# Reading a minibinder's interface with a DUF1599 protein, swap by swap

The target is a bacterial DUF1599 domain-containing protein, and the sequence used here may be just one domain of it.

Target sequence: MNKVEIHKEICNTLHDTYKAKNADYGDSFSKVRQEYPKAILIRLMDKLERLKRLYEIDYEPQVDESINDTLLDLANYAILELIEREAE

The binder is a helical minibinder of 77 residues.

Starting design: MKEEMKKLVASLRKRPSSEAMYNFLAEQAAKGGGGEFSDEFIDTMIEVLKAIKAGTEEAEKRKAKLYDKMEDIIDAL

Structure prediction before any mutation:
Amino acid sequence: MNKVEIHKEICNTLHDTYKAKNADYGDSFSKVRQEYPKAILIRLMDKLERLKRLYEIDYEPQVDESINDTLLDLANYAILELIEREAE
Amino acid sequence: MKEEMKKLVASLRKRPSSEAMYNFLAEQAAKGGGGEFSDEFIDTMIEVLKAIKAGTEEAEKRKAKLYDKMEDIIDAL
């Protein structure tokens, strides 16, 4: 699979995650953001600090999987913020 | 609101948690409580998160000052 196809697969994963979260929780991200515009930084910093800790651990399959999951979480929060910025 | 905010700060002094910070903001947003938190209070939360990482005596002193600042912001409401 070339990198263009890999990029699309990751985007599809992110989209599926977004659909699942939206169906389960409603638009609480938008409501928190409306009241507390800086709250997104709390989420992003938490994921970034988790990545820093994971990258200091010797390689194991579970550590590698945790890095991927954390990167996907970080990307999803960035996308959620971009969605809200477009809707302004 | 002041009592809930003081409970949050007391909880953070015992165990700092980004999840606790965000969930508290989410709960207040759901109640329609916006605006009474200044950006300064949230900025102070962010500074606490930065200090957790350090793990030094200096970082512990900085966290204590930041929690005191959060209490001062609450008292001014």

The site on the target is mostly helical. It includes nonpolar Val32, Ala39, Ile42 and Met45, a loop tyrosine, Tyr36, and charged residues such as Lys38, Arg43, Asp46 and Glu49. The binder faces it with helices 2 and 3 and the loop between them.

All structures and binding outcomes here are computed predictions, not measurements. Each variant makes one swap in the binder and is compared with the best design so far.

## Helix 2, the loop and the start of helix 3

How does Ala30→Gln rate: helpful, harmful or neutral?

Prediction: Harmful. Ala30, in binder helix 2, has no steady contact with the target, yet with glutamine the model cannot place the binder reliably. The contacts don't explain why.

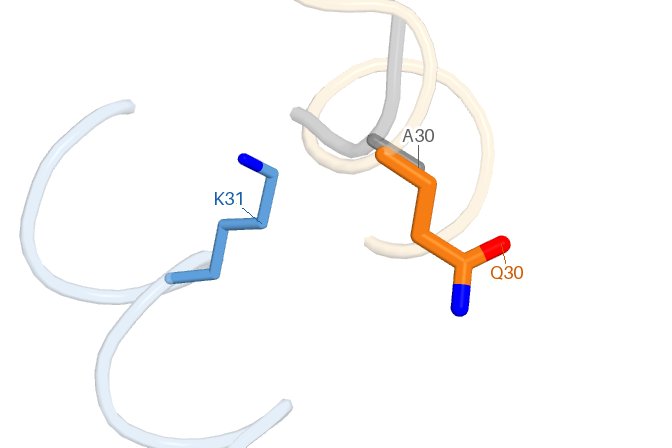
Ala30→Gln near target Lys31, with the old side chain in gray, the new one in orange and the target in blue. Throughout, dashed lines are the polar contacts of just the one model drawn; only those that persist from model to model count as bonds in the text.

Does Asp39→Met do anything to predicted binding?

Prediction: Yes, it weakens it. Asp39, in binder helix 3, rests against target Lys38, while the methionine variant has no dependable binding position. A negative charge near that lysine may be useful, and methionine has none.

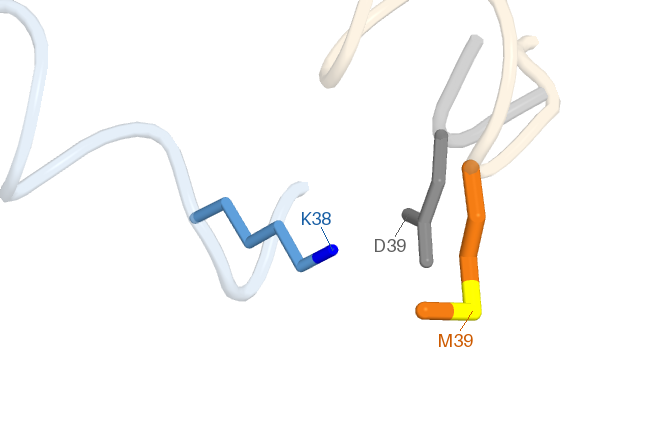
Asp39→Met beside target Lys38.

What impact does Leu25→Tyr have on modelled binding strength?

Prediction: It decreases. Leu25, in binder helix 2, nestles against target Tyr36 and Ala39. With tyrosine, the arrangement of the complex becomes uncertain, perhaps because a rigid ring with a polar tip fits poorly in the leucine's space.

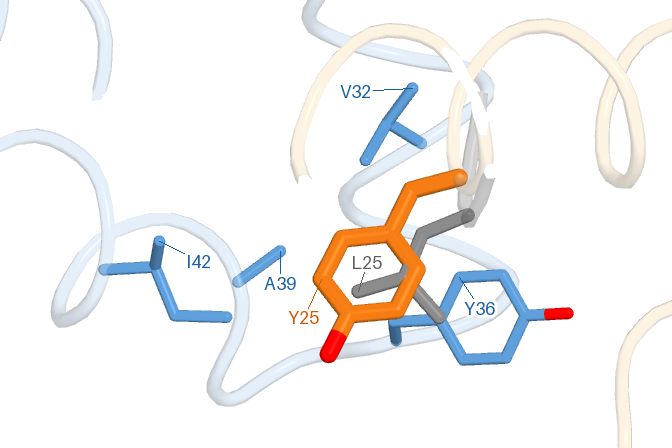
Leu25→Tyr among target Val32, Tyr36, Ala39 and Ile42.

If Gly34→Val were the only change, would predicted binding stay the same?

Prediction: No, it would decrease. Gly34, in the binder's loop, makes a backbone hydrogen bond to target Glu35, and the valine variant does not dock convincingly. Glycine allows backbone angles that branched valine resists, and the loop may need them.

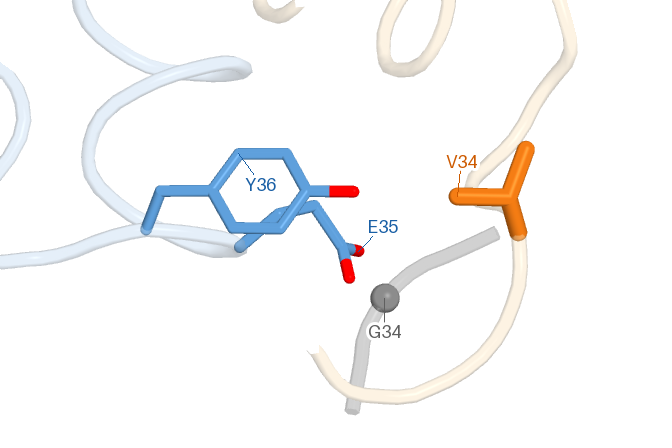
Gly34→Val laid onto the earlier design's pose, with target Glu35 and Tyr36.

Does Phe37→Ile help, hurt or make no difference?

Prediction: It helps, and the swap is carried forward. This binder loop position leans on target Tyr36 with either side chain. Elsewhere, binder Leu49 gains contact with target Met45, while binder Met21 loses touch with target Ile42. The smaller hydrophobic residue may let the binder settle differently, though the contacts give no clear cause.

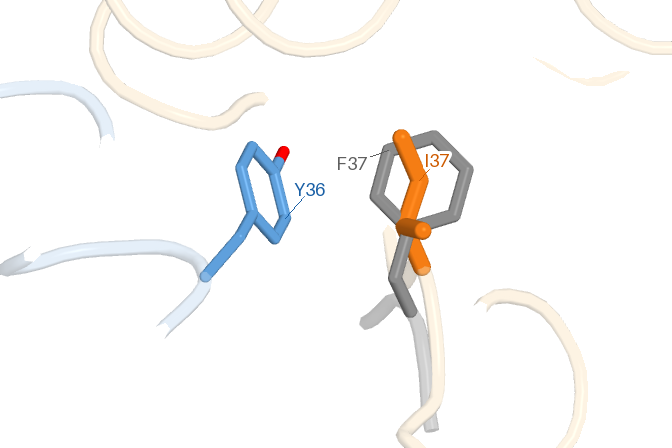
Phe37→Ile beside target Tyr36.

## The face of helix 2

Does Leu25→Arg affect predicted binding at all?

Prediction: Yes, it weakens it greatly. The leucine's packing around target Tyr36 gives way to a complex the model cannot resolve with confidence. Arginine and tyrosine are both larger and more polar than leucine, so this position seems to suit a moderate, nonpolar side chain.

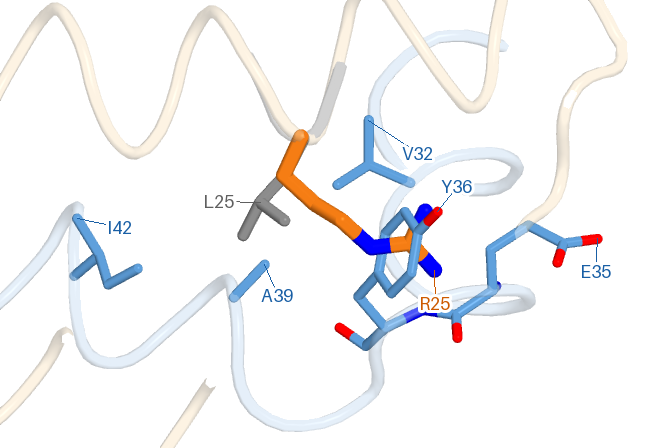
Leu25→Arg laid onto the earlier design's pose, with target Val32, Glu35, Tyr36, Ala39 and Ile42.

What does Ala26→Leu do to computed binding strength?

Prediction: It falls sharply. Binder Ala26 only grazes target Val32, and with leucine no reliable docking emerges. A light contact need not mean spare room: alanine may be about all that fits between these helices.

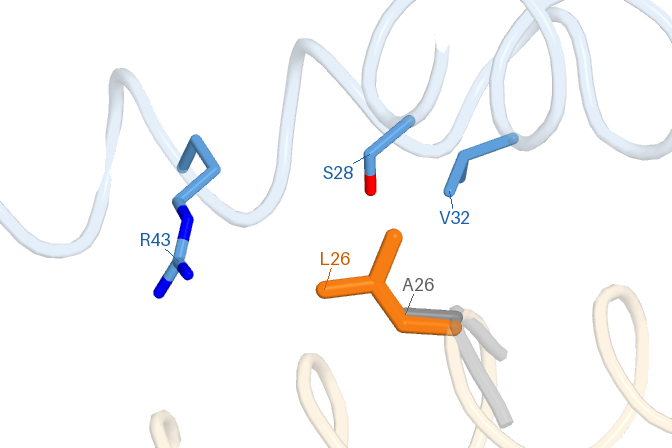
Ala26→Leu laid onto the earlier design's pose, with target Ser28, Val32 and Arg43.

With Ala29→His as the only difference, would predicted binding hold steady?

Prediction: No, it would drop steeply. Binder Ala29 is tucked among target Lys31, Val32, Glu35 and Tyr36. Histidine leaves the binder's placement in doubt, probably because its ring cannot fit a hollow that suits a methyl group.

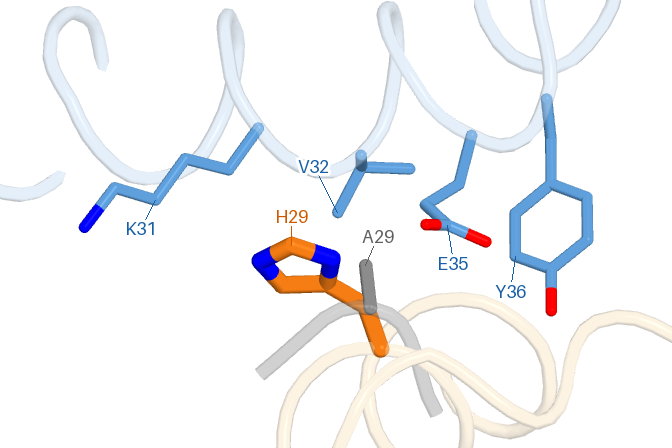
Ala29→His among target Lys31, Val32, Glu35 and Tyr36.

Is Tyr22→Asp helpful, harmful or neutral?

Prediction: Very harmful. Binder Tyr22 lies across target Val32, Ala39 and Arg43. Aspartate forms a salt bridge with that arginine but gives up the packing. The charge pair apparently cannot replace the broad surface of an aromatic ring.

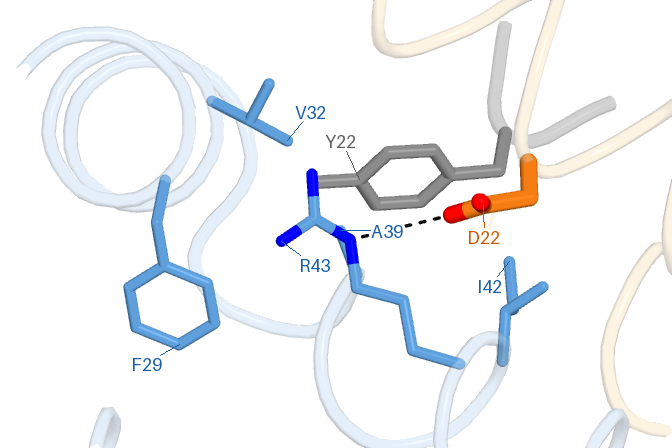
Tyr22→Asp with target Phe29, Val32, Ala39, Ile42 and Arg43.

## Around target Met45 and Asp46

Does Leu49→Trp change predicted binding?

Prediction: Yes, it weakens it severely. Leu49, in binder helix 3, touches target Ile42 and Met45. Tryptophan keeps Met45, loses Ile42, and presses against target Asp46 with a hydrogen bond. Its bulk may cost more than that bond returns.

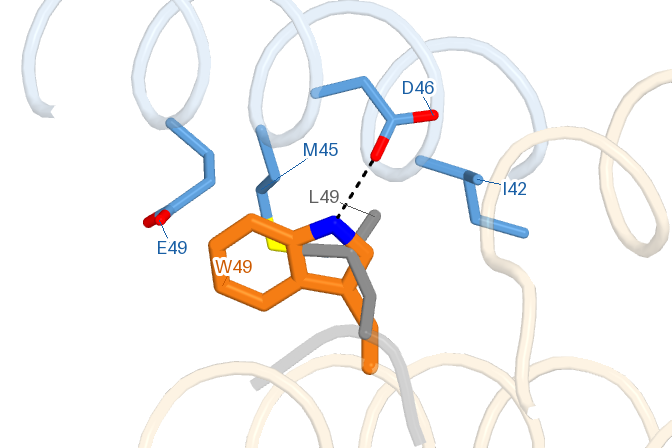
Leu49→Trp with target Ile42, Met45, Asp46 and Glu49.

How does Lys53→Leu affect modelled binding strength?

Prediction: It increases, and Leu53 joins Ile37 in the best design so far. The lysine, in binder helix 3, contacts only target Glu49. Leucine keeps that contact, adds target Met45 and Leu48, and makes a backbone hydrogen bond to target Lys52. Binder Ile46 also picks up target Lys38, and binder Ile52 meets target Glu49.

Lysine might look like the natural neighbor for a glutamate, but the model shows no salt bridge between them. Covering the nonpolar patch next door seems to be a better use of the position.

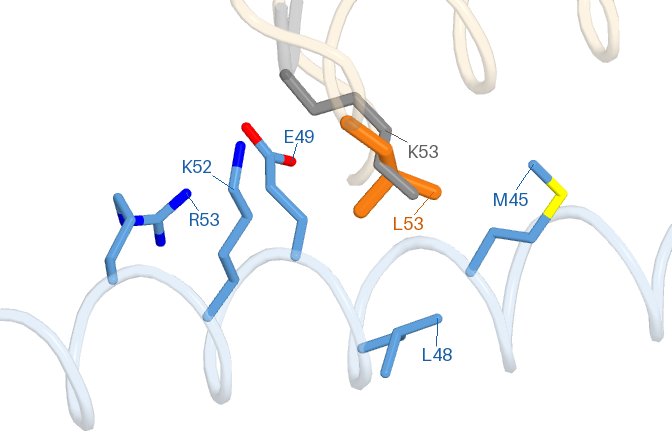
Lys53→Leu with target Met45, Leu48, Glu49, Lys52 and Arg53.

If Glu19→Asp were the only change, would predicted binding remain the same?

Prediction: Yes, about the same, so Glu19 stays. In the best design so far, this binder helix 2 residue only brushes target Arg43 and Asp46. Aspartate makes a salt bridge with Arg43 but also sits near the negative Asp46, so attraction and repulsion may cancel.

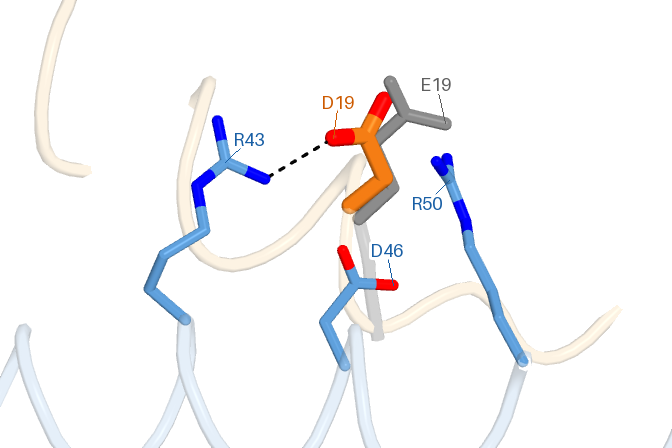
Glu19→Asp with target Arg43, Asp46 and Arg50.

How does Leu49→Ser rate: a help, a hindrance or neither?

Prediction: A large help, and the swap is kept. Serine holds on to target Met45 and lets go of target Ile42. Binder Ala54 gains a backbone hydrogen bond to target Lys52. Meanwhile, binder Ser18 loses its hydrogen bond to target Asp46, and binder Glu19 comes close to that same negative charge.

These mixed changes don't explain so large a gain by themselves. Taken with the tryptophan variant, the result suggests that size matters here, and that a small residue may let helix 3 sit more comfortably.

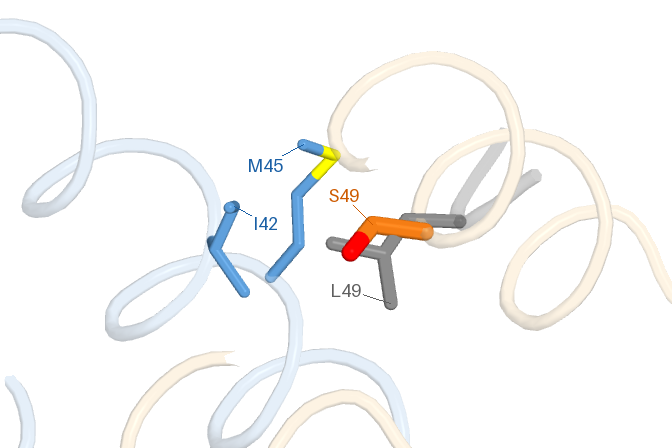
Leu49→Ser beside target Ile42 and Met45.

Does Lys50→Leu do anything to computed binding?

Prediction: Not really, and the lysine stays. Both side chains at this binder helix 3 position lie against target Met45. The hydrocarbon stem of lysine may already supply what leucine offers.

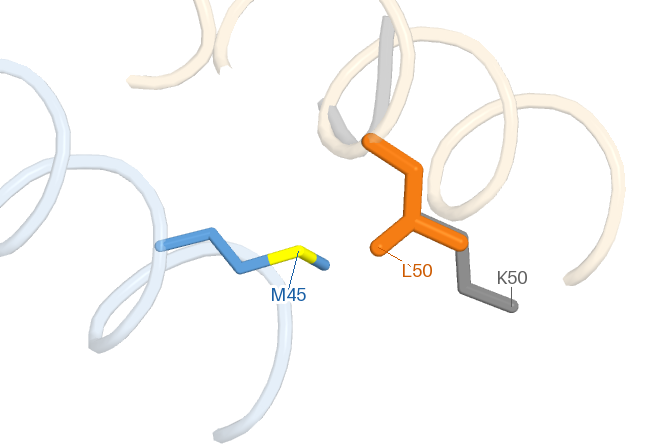
Lys50→Leu beside target Met45.

What is the impact of Glu19→Lys on expected binding strength?

Prediction: It is essentially unaffected, and the swap is not kept. Binder Glu19 now rests against target Asp46, despite their like charges. Lysine removes that repulsion but only skims Asp46 and target Arg43. With both charges nearby on the target, neither sign seems to have an advantage.

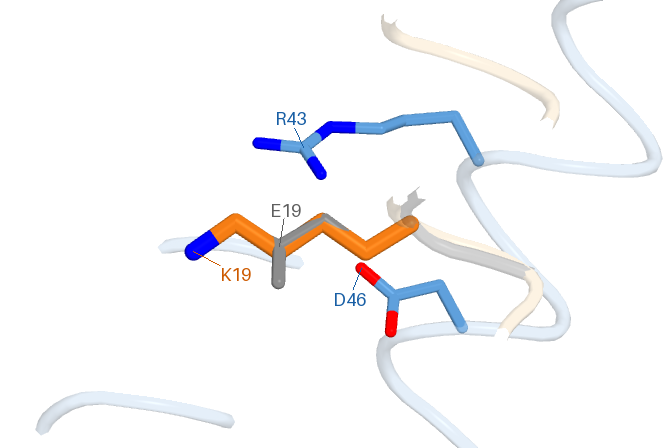
Glu19→Lys with target Arg43 and Asp46.

## The end of helix 3, and helix 1

Would predicted binding be the same with Gly55→Glu as the only difference?

Prediction: No, it would be much weaker. Gly55, in the loop after binder helix 3, lightly touches target Lys52, and glutamate finds no lasting partner. Backbone hydrogen bonds from binder Ala54 to target Lys52 and from binder Gly34 to target Tyr36 disappear, as does the contact of binder Lys50 with target Met45. Such widespread losses suggest that this glycine permits a turn that helps seat the whole binder.

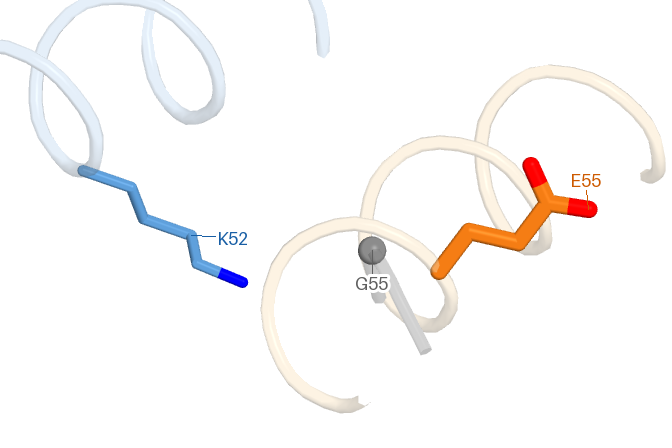
Gly55→Glu near target Lys52.

Does Ala54→Lys help, hurt or come out neutral?

Prediction: Neutral, so alanine stays. Binder Ala54 makes a backbone hydrogen bond to target Lys52, whereas lysine makes only glancing contact there. That bond alone appears to count for little.

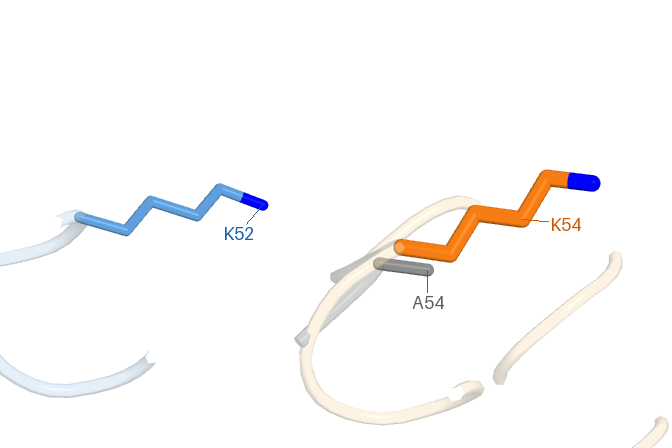
Ala54→Lys near target Lys52.

Does Lys6→Arg have any effect on predicted binding?

Prediction: Not really, and Lys6 is retained. This position in binder helix 1 has no steady contact with the target before or after, and the swap preserves its charge.

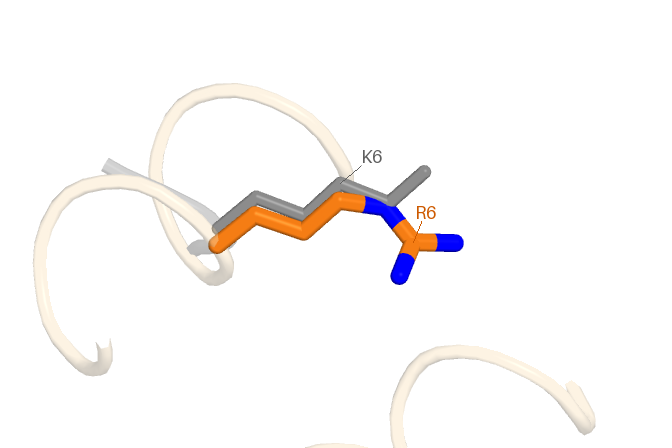
Lys6→Arg, with no target residue close enough to draw.

## The interface as a whole

The best design overall combines Phe37→Ile, Lys53→Leu and Leu49→Ser. It is predicted to bind far better than the start, and its interface is modelled with confidence.

Final design: MKEEMKKLVASLRKRPSSEAMYNFLAEQAAKGGGGEISDEFIDTMIEVSKAILAGTEEAEKRKAKLYDKMEDIIDAL

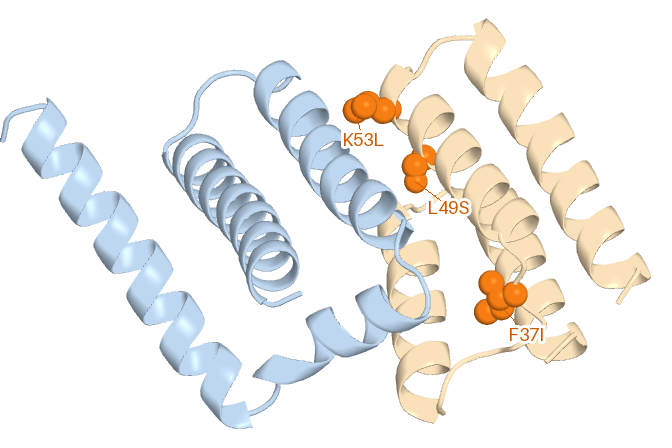
The final complex, with the target in pale blue, the binder in pale orange and the side chains that differ from the start as orange spheres.

On binder helix 2, the predictions favor a close fit against target Val32, Tyr36 and Ala39: aromatic Tyr22, medium-sized nonpolar Leu25, and small alanines at 26, 29 and 30. In the binder's loops, they favor isoleucine over phenylalanine at 37, against target Tyr36, and glycine at 34 and 55.

On binder helix 3, they favor keeping Asp39, a small serine at 49 beside target Met45, and leucine at 53 to cover target Met45 and Leu48. Binder Asp43 forms a salt bridge with target Lys38, though no variant tests it. Binder positions 6, 19, 50 and 54 tolerate the swaps tried.

The predictions argue against adding bulk where the helices meet, replacing those loop glycines, or trading broad nonpolar packing for a salt bridge or hydrogen bond.